A phenylalanine sits at the end of a strand in a PqqD family protein from a Myxococcales bacterium, with acidic residues close by. Together with a neighboring patch of isoleucine, valine and methionine, it offers a landing site for an 80-residue helical minibinder. The structures and outcomes described here all come from computer prediction, with no measurement of binding behind them.

The target sequence: MSQINLPQRSQMASFERFDGEMIVVKSDEAVMRVLNPVGAFIFERLDGRMNLNDLVQAITETFAVSPEVATADLERFIEDLSRRGLLAADRV

The starting binder: SELERREREVRAELEAFNAEVARQFGLEELPPALKERIRKILEALIKLAFNPGVPVELVKEIAVTAAKRASKLKADGNNQ

Structure prediction before any mutation:
Amino acid sequence: MSQINLPQRSQMASFERFDGEMIVVKSDEAVMRVLNPVGAFIFERLDGRMNLNDLVQAITETFAVSPEVATADLERFIEDLSRRGLLAADRV
Amino acid sequence: SELERREREVRAELEAFNAEVARQFGLEELPPALKERIRKILEALIKLAFNPGVPVELVKEIAVTAAKRASKLKADGNNQ
């Protein structure tokens, strides 16, 4: 039962945790991004194995937030990652 | 093994590079919280160089950019 497949993180992105946060680097750009703990949690799980409902559940359980808050934050974060080129592109 | 030797060499190179960057941008002069944060970022960047497809030179370029940004925060008094 998969309602919405989440995008996968870009194969050009590498990441490393530090103090619960995460640094993300695209190998084709000299720019880094720092993700807070919730962002790091999400980014690690954008590996093509979870749907939206699975990840929302994981967020609510891990960070003790409502499903509505988790969904809104996840969707906003996905949009931000897309704008920054950190997600694998669908076909053109 | 050869892989382990290579990783030690890359770490040593990047640690030396980060020390020079810290000197160049006066990172030891930063407020303690910001100093510790930039130190942890620079260490995480070293670890990224062990990931496939992450060139050492890219990591060095990013380290310079991060240090420069941190030094500007000292001058402006802002945390980012």
């Amino acid at each position: 039962m998969s309602q919405i497949n989440l995008p996968q993180r870009s194969q050009m992105a590498s990441f490393e945790r530090f103090d619960g946060e995460m640094i993300v680097v695209k190998s084709d750009e000299a720019v880094m991004r720092v993700l807070n703990p919730v962002g790091a949690f999400i980014f690690e799980r954008l590996d093509g194995r979870m749907n939206l409902n699975d990840l929302v559940q994981a967020i609510t359980e891990t960070f003790a937030v409502s499903p509505e808050v988790a969904t809104a934050d996840l969707e906003r974060f996905i949009e931000d990652l897309s704008r920054r080129g950190l997600l694998a592109a669908d076909r053109v | 093994s050869e892989l382990e030797r290579r990783e030690r060499e890359v770490r040593a190179e990047l640690e030396a590079f980060n020390a020079e960057v810290a000197r160049q941008f006066g990172l030891e002069e930063l407020p303690p919280a910001l100093k510790e944060r930039i130190r942890k970022i620079l260490e995480a960047l070293i670890k990224l160089a062990f990931n496939p497809g992450v060139p050492v030179e890219l990591v060095k370029e990013i380290a310079v950019t991060a240090a420069k940004r941190a030094s500007k925060l000292k001058a402006d008094g802002n945390n980012q």

That phenylalanine is the target's Phe18, and the binder's Ile41 and Ala44 rest against it. Further along the binder's second helix, Leu45 and Leu48 cover the target's Ile23, while Arg37 and Lys40 form salt bridges with its Glu21 and Asp19. From the third helix, Leu58, Glu61 and Ile62 meet the target's loop around Ala30. Every change below is made in the binder and judged against the current lead, initially the starting design.

## Arg37 and Asn51

What do the nonpolar changes R37M/N51I do? Predicted binding is sharply reduced, and the binder has no reliable placement. Methionine cannot keep Arg37's salt bridge to the target's Glu21, and isoleucine replaces a polar side chain beside the target's Ser14. Either could be responsible.

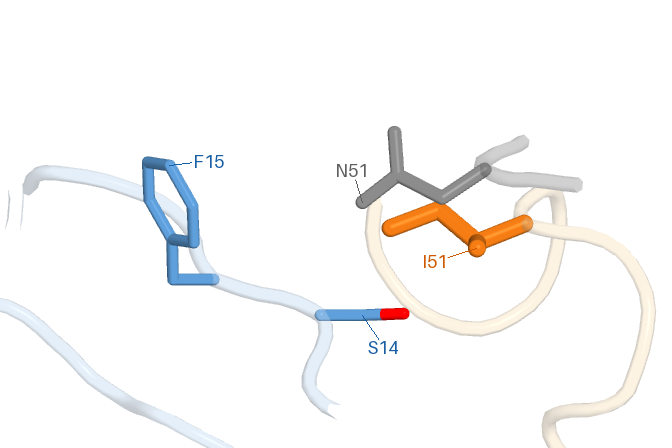
N51I near the target's Ser14 and Phe15, with the old side chain in gray, the new one in orange and target residues in blue. The close-ups each come from a single predicted structure, whose polar contacts are dashed; the text goes by what most predictions agree on, which may be fewer bonds.

## Leu45 and Lys47

How does the second helix take L45W/K47N? Predicted binding is greatly reduced. Leu45 rested on the target's Ile23; tryptophan also reaches Glu16 and Val25, but with the binder in a different pose. Asn47 loses the lysine's contact with Glu16. The bulky ring may force the repositioning, though the shorter, uncharged asparagine could also contribute.

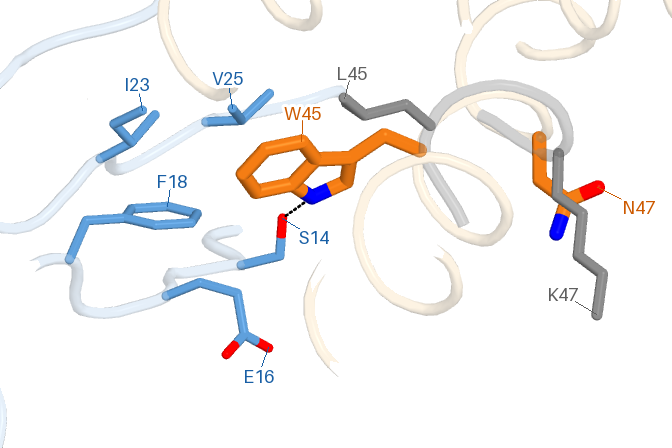
L45W/K47N with the target's Ser14, Glu16, Phe18, Ile23 and Val25, the old binder overlaid on the new pose.

## Leu42, Pro52 and Lys72

What comes of L42Q/P52S/K72Y? Predicted binding is improved, and this variant becomes the current lead. Positions 42 and 72 make no lasting target contact before or after, while Ser52 grazes the target's Phe15 as well as the Ser14 that proline brushed.

Nearby, the binder's Asn51 trades its contact with Ser14 for a hydrogen bond to Glu16, Ala44 reaches Ile23, and Leu45 reaches Met32. Removing a rigid proline may let the helix settle, but the three changes cannot be separated.

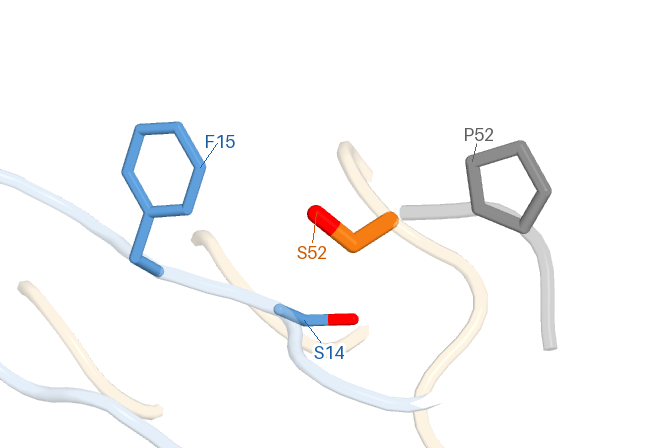
P52S beside the target's Ser14 and Phe15.

## Leu45, Leu48 and Ala66

How does L45Q/L48H/A66D fare? Predicted binding is heavily reduced, with no dependable pose. Leu45 covered the target's Ile23 and Met32, Leu48 nestled among Ser14, Phe15, Glu16, Ile23 and Val25, and Ala66 skimmed Met32. Polar groups are costly to bury against a largely greasy surface, which probably explains the loss.

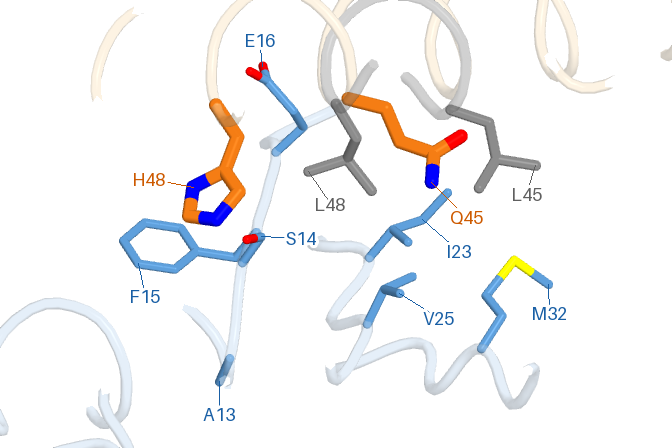
L48H/L45Q overlaid on the earlier pose, near the target's Ser14 to Glu16, Ile23, Val25 and Met32.

## Asn18 and Gly77

Does N18F/G77A make a difference? Predicted binding is essentially unchanged, so the current lead stays. Neither position, one in the first helix and one in the tail, holds a steady target contact in either form. The binder's Leu45 slips off Met32 at no evident cost.

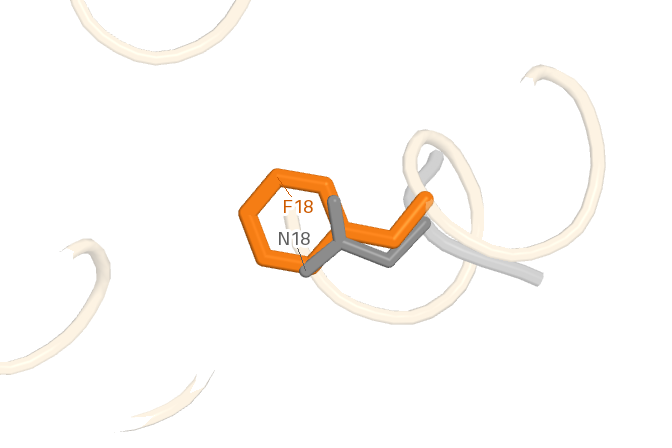
N18F, with no target residue close enough to draw.

## Lys47, Leu48 and Leu58

What happens with K47R/L48D/L58M? Predicted binding is severely reduced, and no trustworthy pose emerges. Arginine keeps the charge of Lys47, which lay against the target's Glu16, and methionine keeps position 58 hydrophobic beside the Ala30 loop. Asp48 is the likeliest culprit, since it would put a negative charge next to Glu16 and onto the nonpolar Ile23 and Val25.

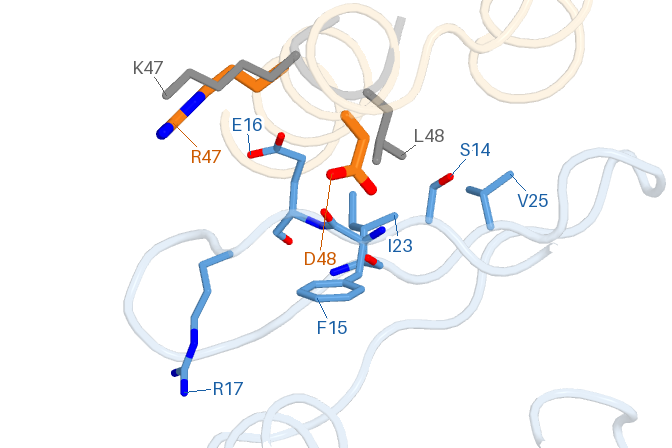
L48D/K47R overlaid on the earlier pose, near the target's Ser14 to Arg17, Ile23 and Val25.

## Lys47, Leu48 and Ser52

Where does K47S/L48M/S52V leave the design? Predicted binding is reduced. Met48 keeps the leucine's partners, Ser47 hydrogen bonds to the target's Glu16, and Val52 leans on Ser14, although Ala44 loses Ile23. The contacts give no clear explanation; the lost positive charge or methionine's greater flexibility may matter.

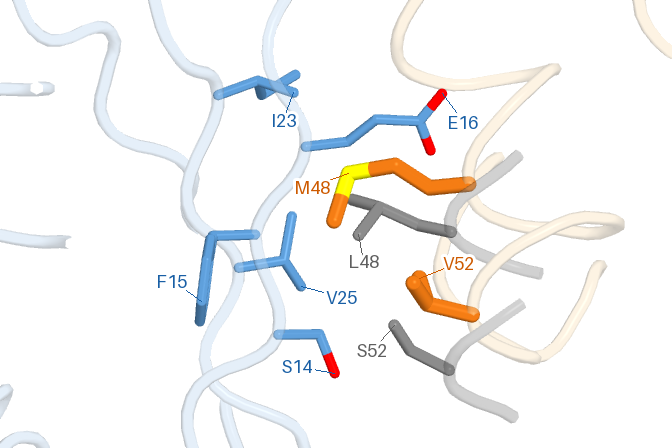
L48M/S52V with the target's Ser14, Phe15, Glu16, Ile23 and Val25.

## Phe50 and Gly77

And F50I/G77A? Predicted binding is improved, and both changes enter the current lead. Neither position has a steady target contact before or after, and Leu45 again lets go of Met32, so contacts do not account for the gain. G77A made no apparent difference alongside N18F, which hints at an indirect effect of Ile50 in the second helix without proving it.

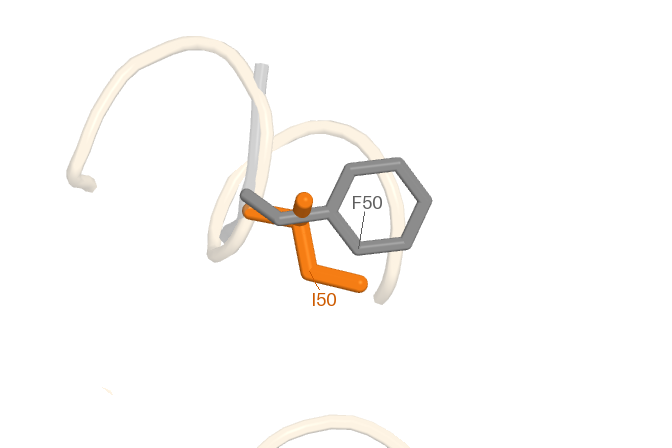
F50I, with no target residue within drawing range.

## Val10 and Ala33

What is the effect of V10A/A33E? Predicted binding stays about level, and the pair is not kept. These positions in the first and second helices remain off the interface, and the binder's Ile62 drops a contact with the target's Val31 with no apparent penalty.

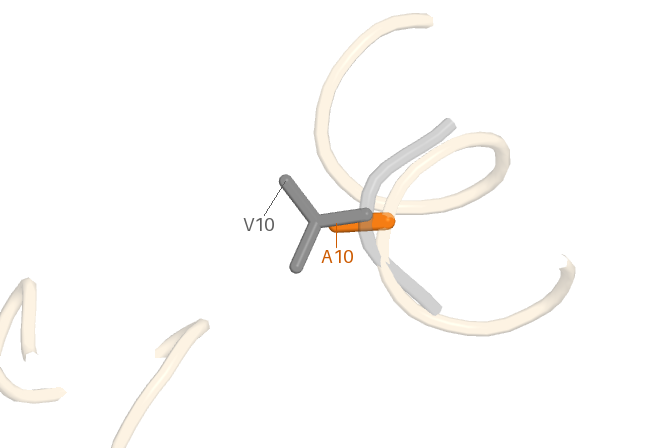
V10A, with no target residue near enough to show.

## Ala12, Gln24 and Leu34

Does A12R/Q24K/L34Q move the prediction? Predicted binding is effectively unchanged, and the current lead stands. None of these helical positions engages the target in either form, which may be why the added charge and polarity count for little.

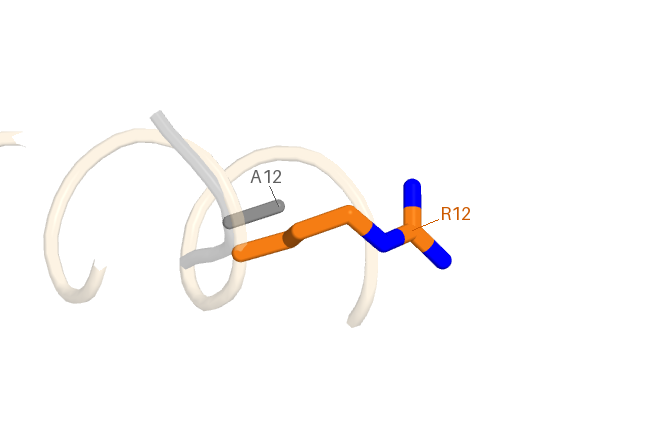
A12R, with no target residue close enough to appear.

## Leu58 and Ala63

How does the third helix handle the aromatic pair L58F/A63Y? Predicted binding is reduced. Phe58 adds the target's Asp28 to the leucine's partners Ser27, Glu29 and Ala30, and the binder's Val54 reaches Val25. Position 63 stays off the target. A large ring may suit this mostly polar loop poorly, or tyrosine may crowd the binder's own helices.

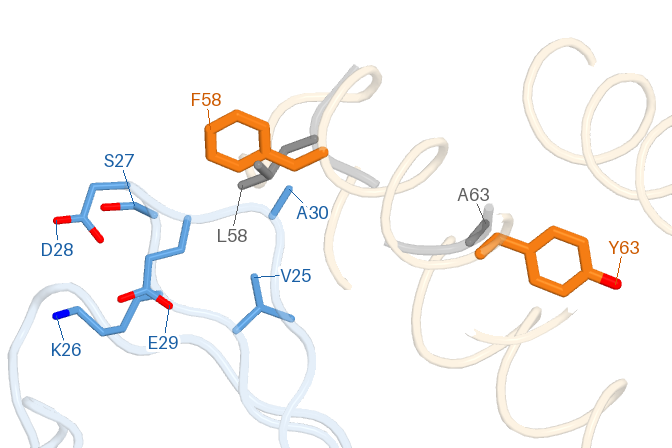
L58F/A63Y beside the target's stretch from Val25 to Ala30.

## Leu48 and Ile62

What about the conservative pair L48M/I62V? Here predicted binding is reduced. Met48 adds the target's Ile23, which Leu48 does not touch in the current lead, and Thr65 gains a hydrogen bond to the Ala30 backbone. The smaller Val62 keeps Val25, Ala30 and Met32 but loses Val31, and Leu58 leaves Glu29. Both variants with Met48 fall behind, suggesting that leucine's shape fits better, though neither isolates it.

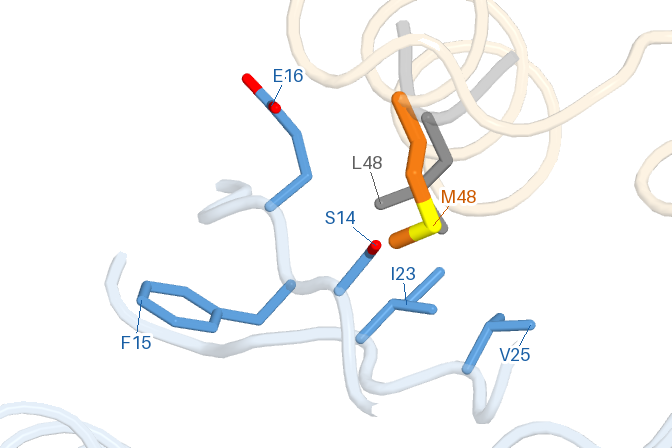
L48M among the target's Ser14, Phe15, Glu16, Ile23 and Val25.

## Leu48, Ile62 and Ala66

What follows from L48Q/I62Y/A66P? The result is greatly reduced predicted binding and no credible pose. Glutamine puts a polar amide where leucine covered the target's Val25, tyrosine may be too large for Ile62's place between Val25 and Met32, and proline can break the third helix beside Met32. Any of these might suffice.

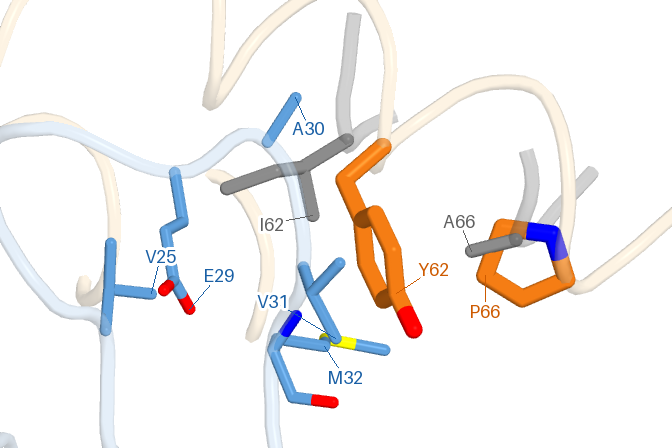
I62Y/A66P overlaid on the earlier pose, near the target's Val25 and Glu29 to Met32.

## Lys47 and Leu48

What if K47N/L48R moves the positive charge one position along? Predicted binding is sharply reduced, and the binder cannot be placed with confidence. Lys47 lay against the target's Glu16, whereas Leu48 also covered Phe15 and Val25. Burying arginine's charge there probably costs more than a nearby glutamate can repay.

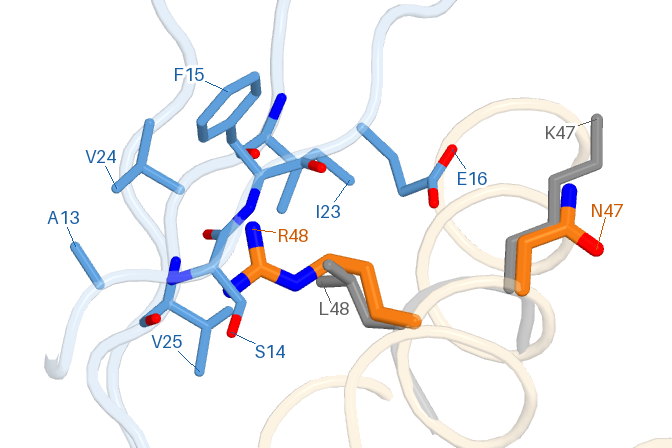
L48R/K47N overlaid on the earlier pose, near the target's Ala13 to Glu16 and Ile23 to Val25.

## Lys47 and Asn51

How does K47G/N51D play out? Predicted binding is reduced. Gly47 only grazes the target's Glu16, and Asp51 replaces a hydrogen bond to that glutamate with a neighboring negative charge. Ala44 gains contact with Glu16, but repulsion and the missing lysine plausibly outweigh it.

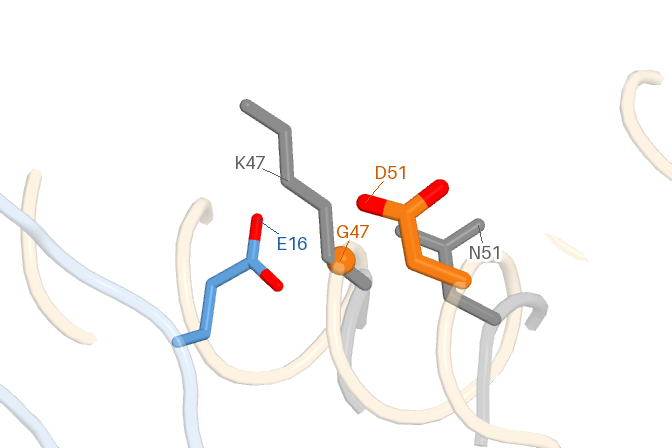
N51D/K47G around the target's Glu16.

## Leu45, Ser52 and Leu58

What does L45I/S52L/L58I bring? Predicted binding is strongly reduced. Ile45 still meets the target's Ile23, and Leu52 presses on Ser14 and Phe15, but Ile58 keeps only Ser27, losing Glu29 and Ala30. The binder's Ile41 also leaves Ile23 and Met32, and Ile62 leaves Val31. Extra bulk at 52 or isoleucine's branching near the backbone may unseat the helices.

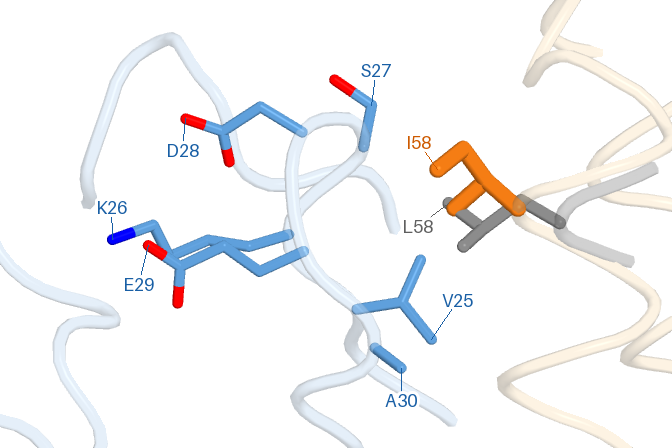
L58I beside the target's stretch from Val25 to Ala30.

## Val10 and Ala70

What is the outcome of V10A/A70G? Predicted binding is improved, and the variant takes over as the current lead. Neither position holds a steady target contact, yet the pose shifts. Leu48 regains the target's Ile23, Thr65 hydrogen bonds to the Ala30 backbone and Ala66 settles on Met32, while Ile41 leaves Ile23, Leu58 leaves Glu29 and Glu61 leaves Ala30.

V10A did little alongside A33E, so glycine's flexibility in the loop after the third helix is a plausible, unproven cause.

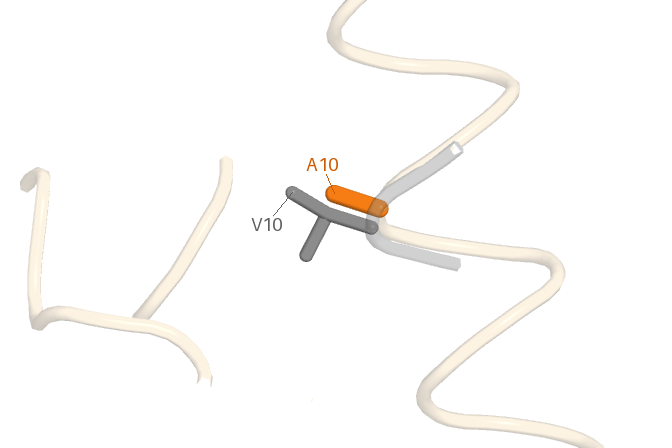
V10A, with no target residue in range to draw.

## What the target wants

This last variant is the best overall, with predicted binding greatly improved over the start and a confidently modelled interface. It carries V10A/L42Q/F50I/P52S/A70G/K72Y/G77A.

Its sequence: SELERREREARAELEAFNAEVARQFGLEELPPALKERIRKIQEALIKLAINSGVPVELVKEIAVTAAKRGSYLKADANNQ

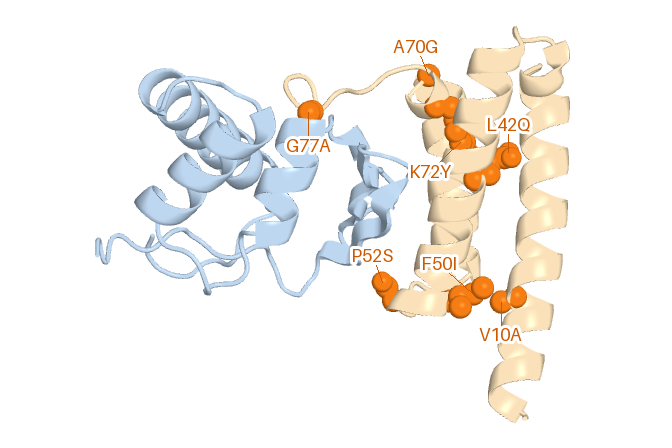
The final complex, with the target in pale blue, the binder in pale orange and side chains that differ from the start as orange spheres.

The predictions favor a hydrophobic center: binder Leu48 over the target's Ser14 to Glu16, Ile23 and Val25, Ala44 and Leu45 on Ile23, and Ile41 on Phe18 and Met32. Leu58, Ile62 and Ala66 extend this cover across the Ala30 loop and Met32. At the acidic rim, the favored designs keep Arg37 paired with Glu21, Lys40 with Asp19, and Lys47 and the hydrogen-bonding Asn51 beside Glu16.

In the final model, the binder's Arg69 also rests on Val31, and its tail lies along Val34 to Asn36, with Asp76 and Ala77 making backbone hydrogen bonds to Val34. These contacts cannot be traced to any one change.

Although changes always came in groups, the predictions argue against polar or charged residues at 48, negative charge beside Glu16, and large rings at 45, 58 or 62. They favor keeping the central side chains as they are and exploring positions at or beyond the edge of the interface.